Antibody Fv variants against a DUF2249 domain-containing protein

The starting design was an antibody Fv that sat with its heavy-chain CDR loops against a mostly helical face of the target, a DUF2249 domain-containing protein from Pseudomonadota. Every structure and outcome here was computed, and none was measured. Residues are numbered sequentially along each chain, not by an antibody scheme.

Target sequence: MNAGTPHIHHIDVRGLEPPEPLERVLDALETLPASDHLCMLIEREPRPLYRILAHNGYGHSTTVLPDYQYEVRIWRRAPDA

Starting design: VH: QVQLQESGPGLVKPSETLSLTCTVSGFSVGLDLLHWVRQAPGKGLEWLGVIDYDGDTSYNTPFTSRLTISVDTSKNQFSLKLSSVTAADTAVYYCARFPYYRDPHWGQGTLVTVSS VL: EIVLTQSPDFQSVTPKEKVTITCRASQSLEKYLHWYQQKPDQSPKLLIKHISTLESGIPSRFSGSGSGTDFTLTINSLEAEDAATYYCQQGEDYRWTFGQGTKLEIK

The predicted pose of the binder on its target:
Amino acid sequence: MNAGTPHIHHIDVRGLEPPEPLERVLDALETLPASDHLCMLIEREPRPLYRILAHNGYGHSTTVLPDYQYEVRIWRRAPDA
Amino acid sequence: QVQLQESGPGLVKPSETLSLTCTVSGFSVGLDLLHWVRQAPGKGLEWLGVIDYDGDTSYNTPFTSRLTISVDTSKNQFSLKLSSVTAADTAVYYCARFPYYRDPHWGQGTLVTVSS
Amino acid sequence: EIVLTQSPDFQSVTPKEKVTITCRASQSLEKYLHWYQQKPDQSPKLLIKHISTLESGIPSRFSGSGSGTDFTLTINSLEAEDAATYYCQQGEDYRWTFGQGTKLEIK
């Protein structure tokens, strides 16, 4: 049995106006395999996204990049033990 | 492919509660904005309300005391309950999904008649 | 609440003529204004989303335009099958409203 490294899917929503970045990430999550991660590049911190993720069982990690850019990594949380 | 399908009794007695379920496939109810709309015979389209990503609801003003919209994520369904119905609540009821940038989807509608 | 007022309420038209239906909003809309067609005993059918984007499968004789508070649905050469009721709808703030409808009949 191999526990593979998660495959990371990438989307770039820089230059898009709200609410399109939110809808693009939600669309990607609907097709994301449970073991894989999504990584989004965006020019504004997507605060409304974070509570939607929490309500739907996703975790996230946000990295601040130069020039007002943000990289948000999203994954399906494991159930509590 | 996204599908929405309304189900529930076609006949409801006055003063009782009208209860409908929208069964959804092709998307998660928790990741969308989910609406109910109705149309009385010979009348225009009337928006009833929405439930959002956070489970928060917003109802059309005439319905705030009688309407409940809820979600069951385990069944991928959302529901409408309308209490204290009268003949004026006779209508075709639609569930709908219309995200801002993704394609809209409507159910085919179900007629509910309020009659003794 | 954003009120949508359509004009006219009713229009009797000759085939092949150009038909214009207007929708006036009580507040400025950014882009979430949509048009539906409904034939008797049928569900509403989306024609145009986001003011001017034609839905797949809708004939090119239909078009939408406008901005701010004033929006227009145009049928450039009316066909007999276009006899229906037309609604505008806005979705700017999660709270939908619909225009009262415009009924088109064929002379």

In CDR-H3, Tyr100, Tyr101 and Arg102 made backbone hydrogen bonds with target Glu23. Both tyrosines lay against target Pro19, while Arg102 rested on target Asp27 and formed a salt bridge with target Glu30. In CDR-H2, Tyr53 covered target Leu22, Leu26 and Ile52, and Asp54 paired with target Arg51. In CDR-H1, Gly30 and Leu31 met target Asn56, and Leu31 and Asp32 lay beside target Glu30.

1. Heavy-chain Phe27Tyr gave a predicted loss against the starting design, which served as the reference until a mutant improved on it. The CDR-H1 phenylalanine had only grazed target Glu30, and the mutant could not be placed reliably on the target. So faint a contact did not explain the cost of an added hydroxyl.

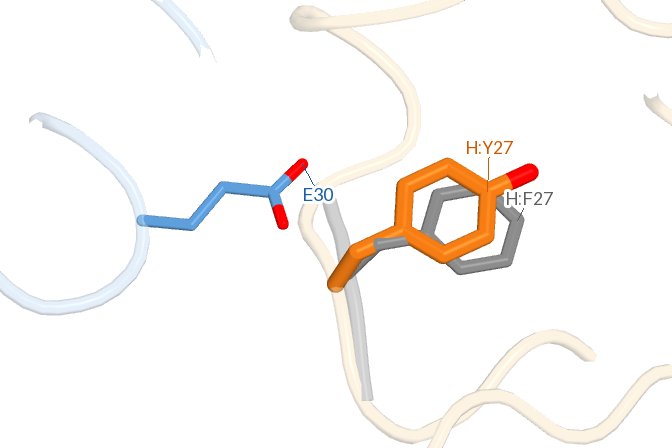
Heavy-chain Phe27Tyr is overlaid on the reference pose near target Glu30, with the old side chain gray, the new one orange and the target blue. Dashes in these pictures mark polar contacts in a single prediction; the text counts only contacts that most of the models share.

2. Heavy-chain Asp54Arg brought a predicted loss. The aspartate had formed a salt bridge with target Arg51 and leaned against target His55, whereas the mutant had no dependable binding geometry. Replacing an opposite charge with a like one probably set up repulsion with Arg51.

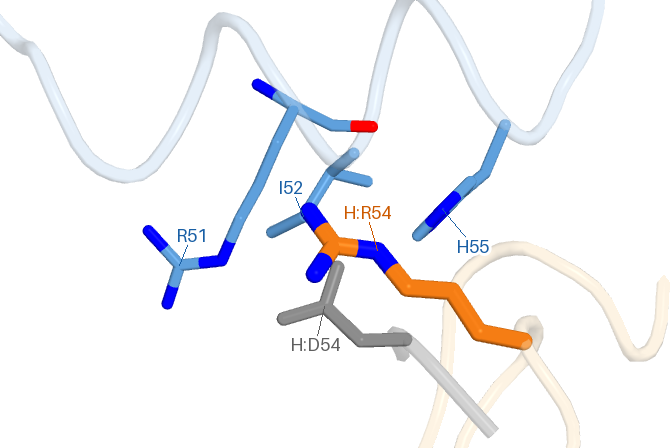
Heavy-chain Asp54Arg is overlaid on the reference pose with target Arg51, Ile52 and His55.

3. For heavy-chain Tyr53Trp, the outcome was a predicted loss. Tyrosine had fitted against the hydrophobic patch of target Leu22, Leu26 and Ile52, but with tryptophan the modelled complex became uncertain. The larger indole may have been too bulky for that site.

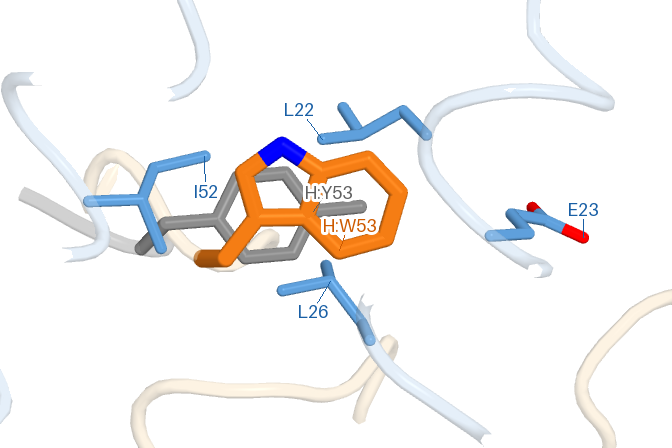
Heavy-chain Tyr53Trp is shown with target Leu22, Glu23, Leu26 and Ile52.

4. Heavy-chain Arg97Val, at the base of CDR-H3, led to a predicted loss. The arginine had no consistent target contact in this reference, yet the mutant lacked a credible placement. The contacts offered no explanation, though a residue here can help support the loop.

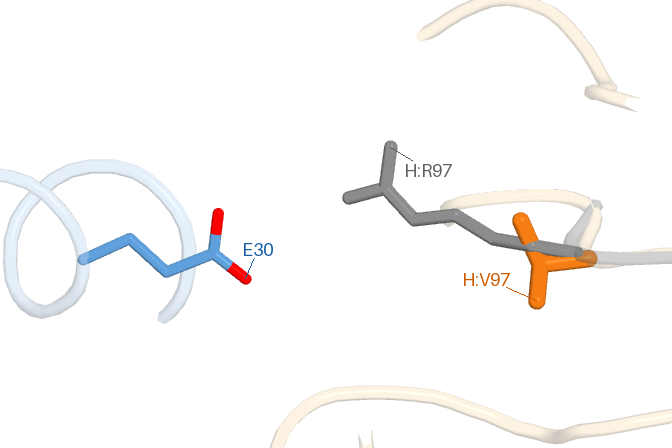
Heavy-chain Arg97Val is superimposed on the reference pose near target Glu30.

5. Heavy-chain Gly30His resulted in a predicted loss. Glycine had made a backbone hydrogen bond with target Asn56, and no trustworthy arrangement emerged with histidine. This close approach may have depended on the small size of glycine or on its unusual backbone freedom.

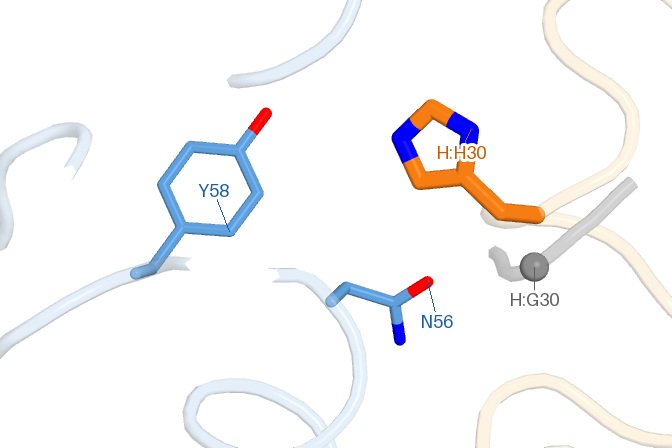
Heavy-chain Gly30His appears beside target Asn56 and Tyr58.

6. With heavy-chain Asp103Thr came a predicted loss. This CDR-H3 aspartate had not engaged the target steadily, and the mutant's position on the target was unresolved. No lost contact accounted for the result, leaving an effect on loop shape as one possibility.

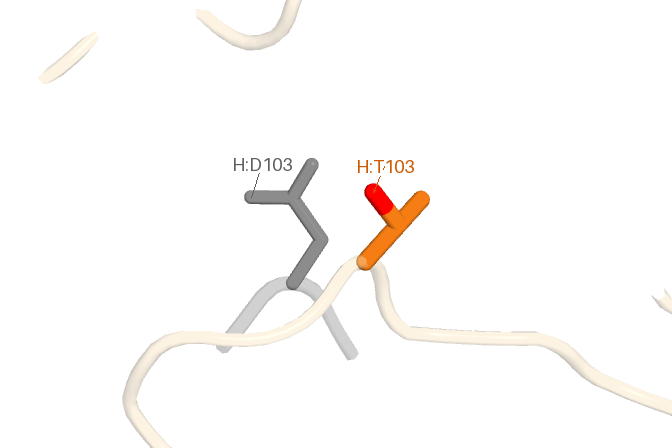
Heavy-chain Asp103Thr is shown with no target residue near enough to draw.

7. Heavy-chain Pro99Gly produced a large predicted gain and became the reference. Proline and glycine alike only brushed target Glu23, but heavy-chain Arg102 now formed a salt bridge with target Asp27. Proline restricts the backbone and glycine frees it, so the substitution plausibly let CDR-H3 settle better against the acidic helix.

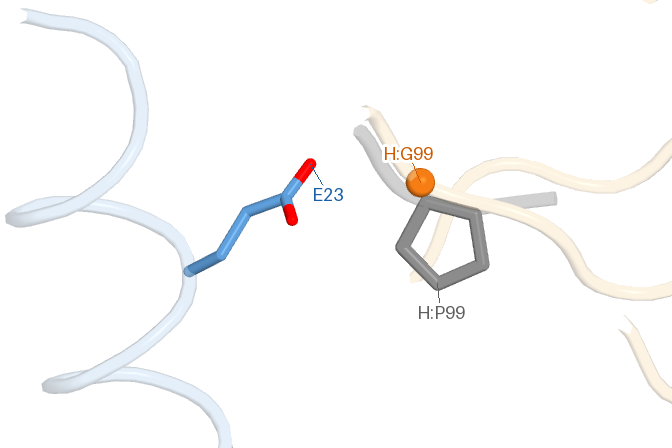
Heavy-chain Pro99Gly is shown next to target Glu23.

8. Heavy-chain Arg97His caused a large predicted loss. In the new reference, Arg97 had a salt bridge with target Asp27, while the histidine mutant could not be positioned with any certainty. Histidine, like valine earlier, lacks the reach and dependable positive charge of arginine, which may have mattered both for loop support and for facing an acidic surface.

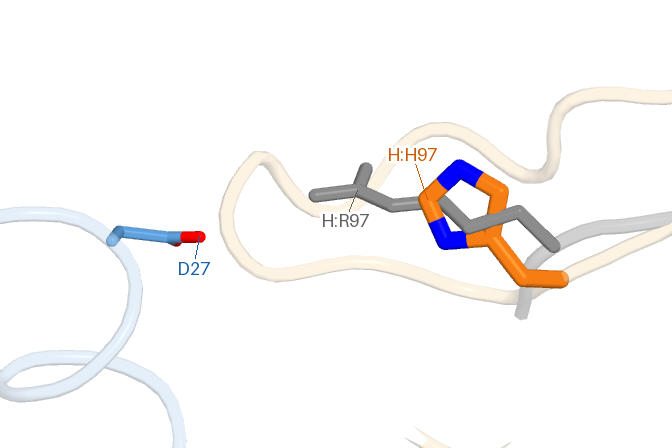
Heavy-chain Arg97His is overlaid on the reference pose with target Asp27.

9. Heavy-chain Tyr53Phe showed a predicted loss. The ring still covered target Leu22, Leu26 and Ile52, but contacts shifted around it. Target Glu30 lost heavy-chain Ser28 and Leu31 as partners and gained heavy-chain Phe27 and Arg97. Heavy-chain Asp54 lost its packing against target Arg51, and heavy-chain Arg102 reached target Leu26. The hydroxyl may therefore have helped set how the Fv was seated.

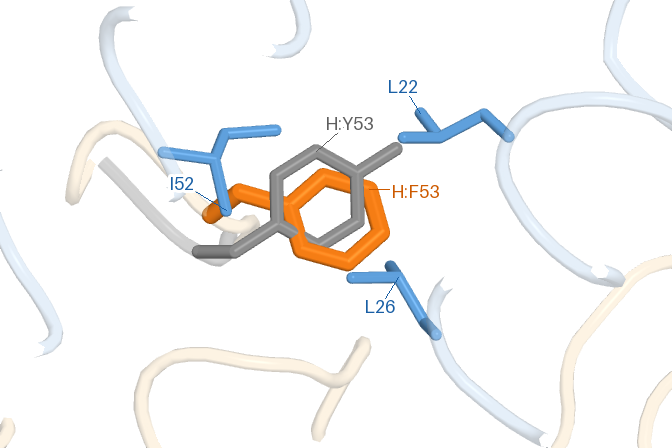
Heavy-chain Tyr53Phe is drawn with target Leu22, Leu26 and Ile52.

10. The heavy-chain Tyr100Val mutant registered a predicted loss. Valine kept both the contact with target Pro19 and the backbone hydrogen bond with target Glu23, so the contacts did not reveal the cause. An aromatic ring may simply have covered the proline better than a short branched side chain could.

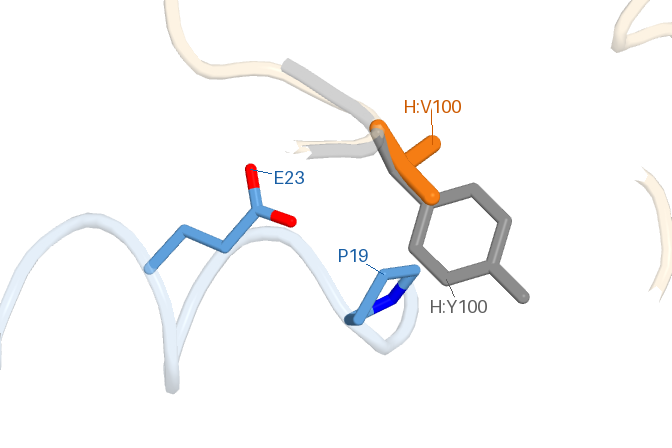
Heavy-chain Tyr100Val appears with target Pro19 and Glu23.

11. Heavy-chain Asp54Leu yielded a predicted gain and was carried forward with Pro99Gly. Aspartate had touched target Arg51 and paired with its charge. Leucine gave up that salt bridge but nestled against target Arg51, Ile52 and His55, and heavy-chain Tyr53 gained a backbone hydrogen bond with target Asn56. Broader nonpolar contact apparently outweighed the ion pair, whose benefit can be offset by the cost of shedding water.

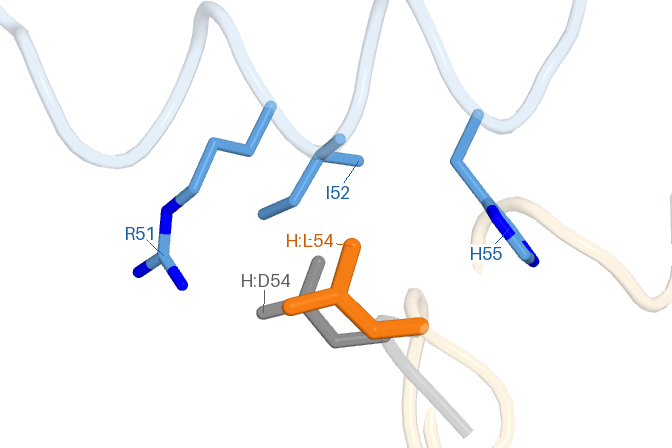
Heavy-chain Asp54Leu is shown among target Arg51, Ile52 and His55.

12. Heavy-chain Leu54Ile left the prediction essentially unchanged, and leucine stayed in the reference. Isoleucine met the same target residues, Arg51, Ile52 and His55, suggesting that hydrophobic character mattered more than branching. Elsewhere, heavy-chain Asp32 no longer sat close to target Glu30, and heavy-chain Arg97 lost its salt bridge with target Asp27, changes that may have offset each other.

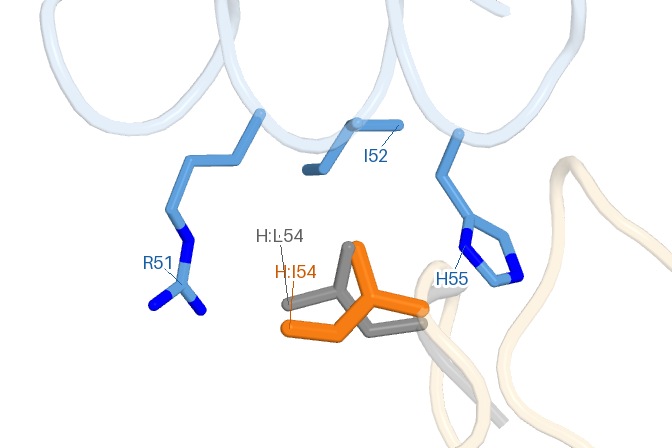
Heavy-chain Leu54Ile is drawn beside target Arg51, Ile52 and His55.

13. Heavy-chain Asp32Tyr gave a predicted gain and joined the reference. Aspartate had held a negative charge near target Glu30, whereas tyrosine lay against that glutamate. Trading repulsion for packing was the likely benefit. It came despite the loss of the salt bridge between heavy-chain Arg97 and target Asp27, which suggested that this bridge was not the whole value of Arg97.

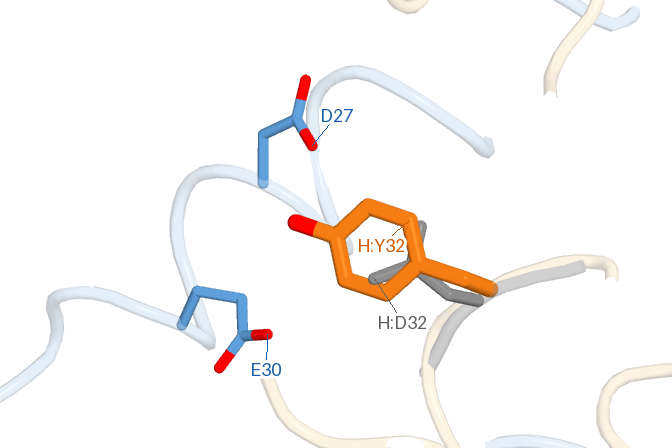
Heavy-chain Asp32Tyr is shown with target Asp27 and Glu30.

14. Heavy-chain Gly99Ser came out as a predicted loss. Serine pressed against target Glu23, which glycine had scarcely reached, and heavy-chain Tyr101 also gained packing there. However, heavy-chain Arg102 lost its backbone hydrogen bond with that glutamate. Since serine and proline both fared worse than glycine, the loop seemed to need either flexibility or empty space at this position.

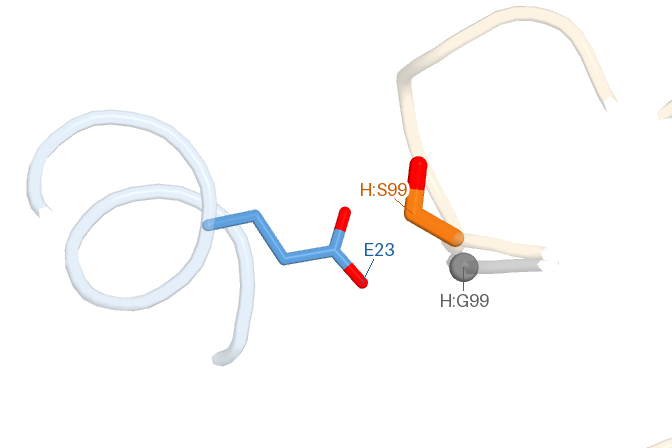
Heavy-chain Gly99Ser appears next to target Glu23.

15. For heavy-chain Arg102Tyr, the predicted loss was large. Arginine had lain along target Glu23 and Asp27, with a backbone hydrogen bond to the former and a salt bridge to the latter. Tyrosine retained only the packing against Glu23, and a new hydrogen bond from heavy-chain Tyr32 to target Asp27 did not compensate. A neutral ring appeared poorly suited to replace a flexible cation between these carboxylates.

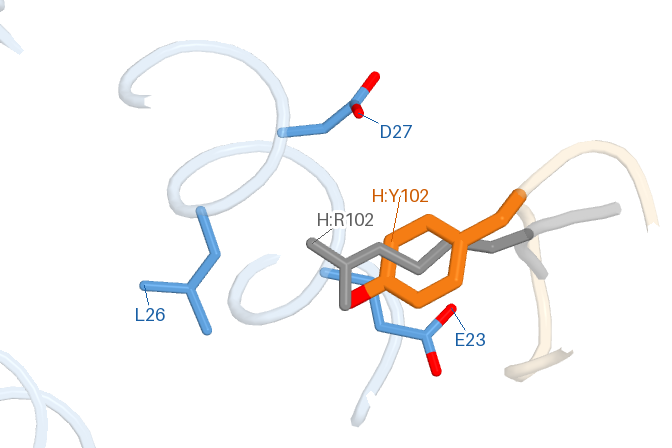
Heavy-chain Arg102Tyr is drawn with target Glu23, Leu26 and Asp27.

16. Heavy-chain Tyr101Lys led to a large predicted loss. Tyrosine had covered target Pro19 and Glu20 and made a backbone hydrogen bond with target Glu23, while lysine merely skimmed Glu23. Heavy-chain Tyr100 and Arg102 also lost their backbone hydrogen bonds with that glutamate, and Arg102 lost its packing there. The ring probably anchored the tip of CDR-H3 in a way that a positive charge could not, even near acidic residues.

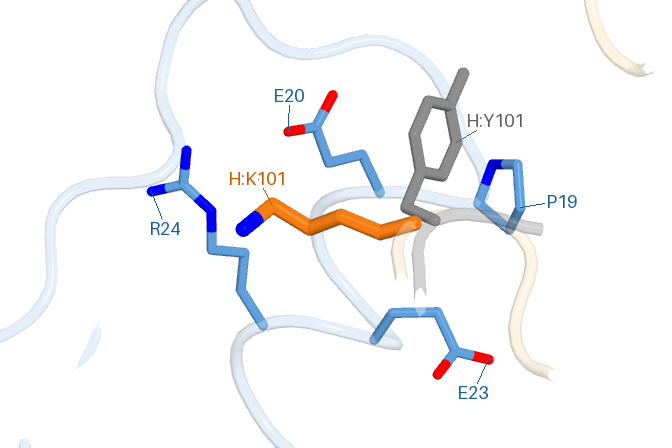
Heavy-chain Tyr101Lys is shown with target Pro19, Glu20, Glu23 and Arg24.

The best design overall was heavy-chain Asp32Tyr/Asp54Leu/Pro99Gly, with the light-chain sequence unchanged. It showed a large predicted gain over the start, and its interface was modelled with confidence.

Final design: VH: QVQLQESGPGLVKPSETLSLTCTVSGFSVGLYLLHWVRQAPGKGLEWLGVIDYLGDTSYNTPFTSRLTISVDTSKNQFSLKLSSVTAADTAVYYCARFGYYRDPHWGQGTLVTVSS VL: EIVLTQSPDFQSVTPKEKVTITCRASQSLEKYLHWYQQKPDQSPKLLIKHISTLESGIPSRFSGSGSGTDFTLTINSLEAEDAATYYCQQGEDYRWTFGQGTKLEIK

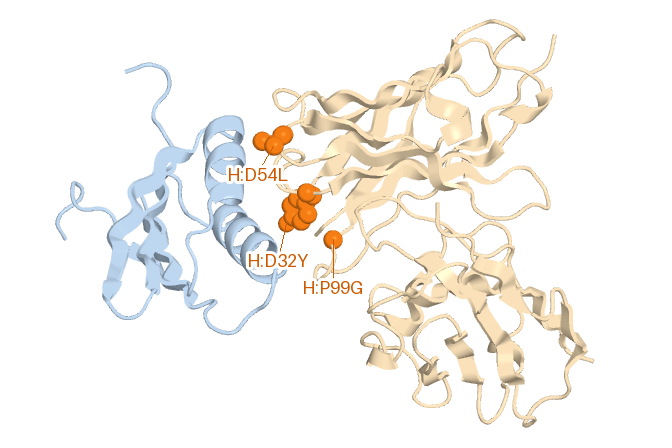
The whole final complex is shown with the target pale blue, the binder pale orange and the side chains that differ from the start as orange spheres.

Along the acidic helix bearing target Glu23, Asp27 and Glu30, the predictions favored a CDR-H3 able to make backbone hydrogen bonds with Glu23. That meant aromatic rings at heavy-chain 100 and 101 over target Pro19, arginine at heavy-chain 102 for target Asp27, and glycine at heavy-chain 99. Beside target Glu30, which heavy-chain Ser28 and Leu31 also engaged in the final design, they preferred a neutral tyrosine to an acid at heavy-chain 32.

Toward the neighboring helix, they favored tyrosine at heavy-chain 53 on target Leu22, Leu26 and Ile52, leucine or isoleucine at heavy-chain 54 against target Arg51, Ile52 and His55, and glycine at heavy-chain 30 by target Asn56. Among heavy-chain choices, they argued against a charged residue at 54, a different ring at 53, and giving up the rings at 100 and 101 or the charge at 102. They also favored keeping heavy-chain Phe27, Arg97 and Asp103, where substitutions brought predicted losses even when direct contact with the target was faint or absent.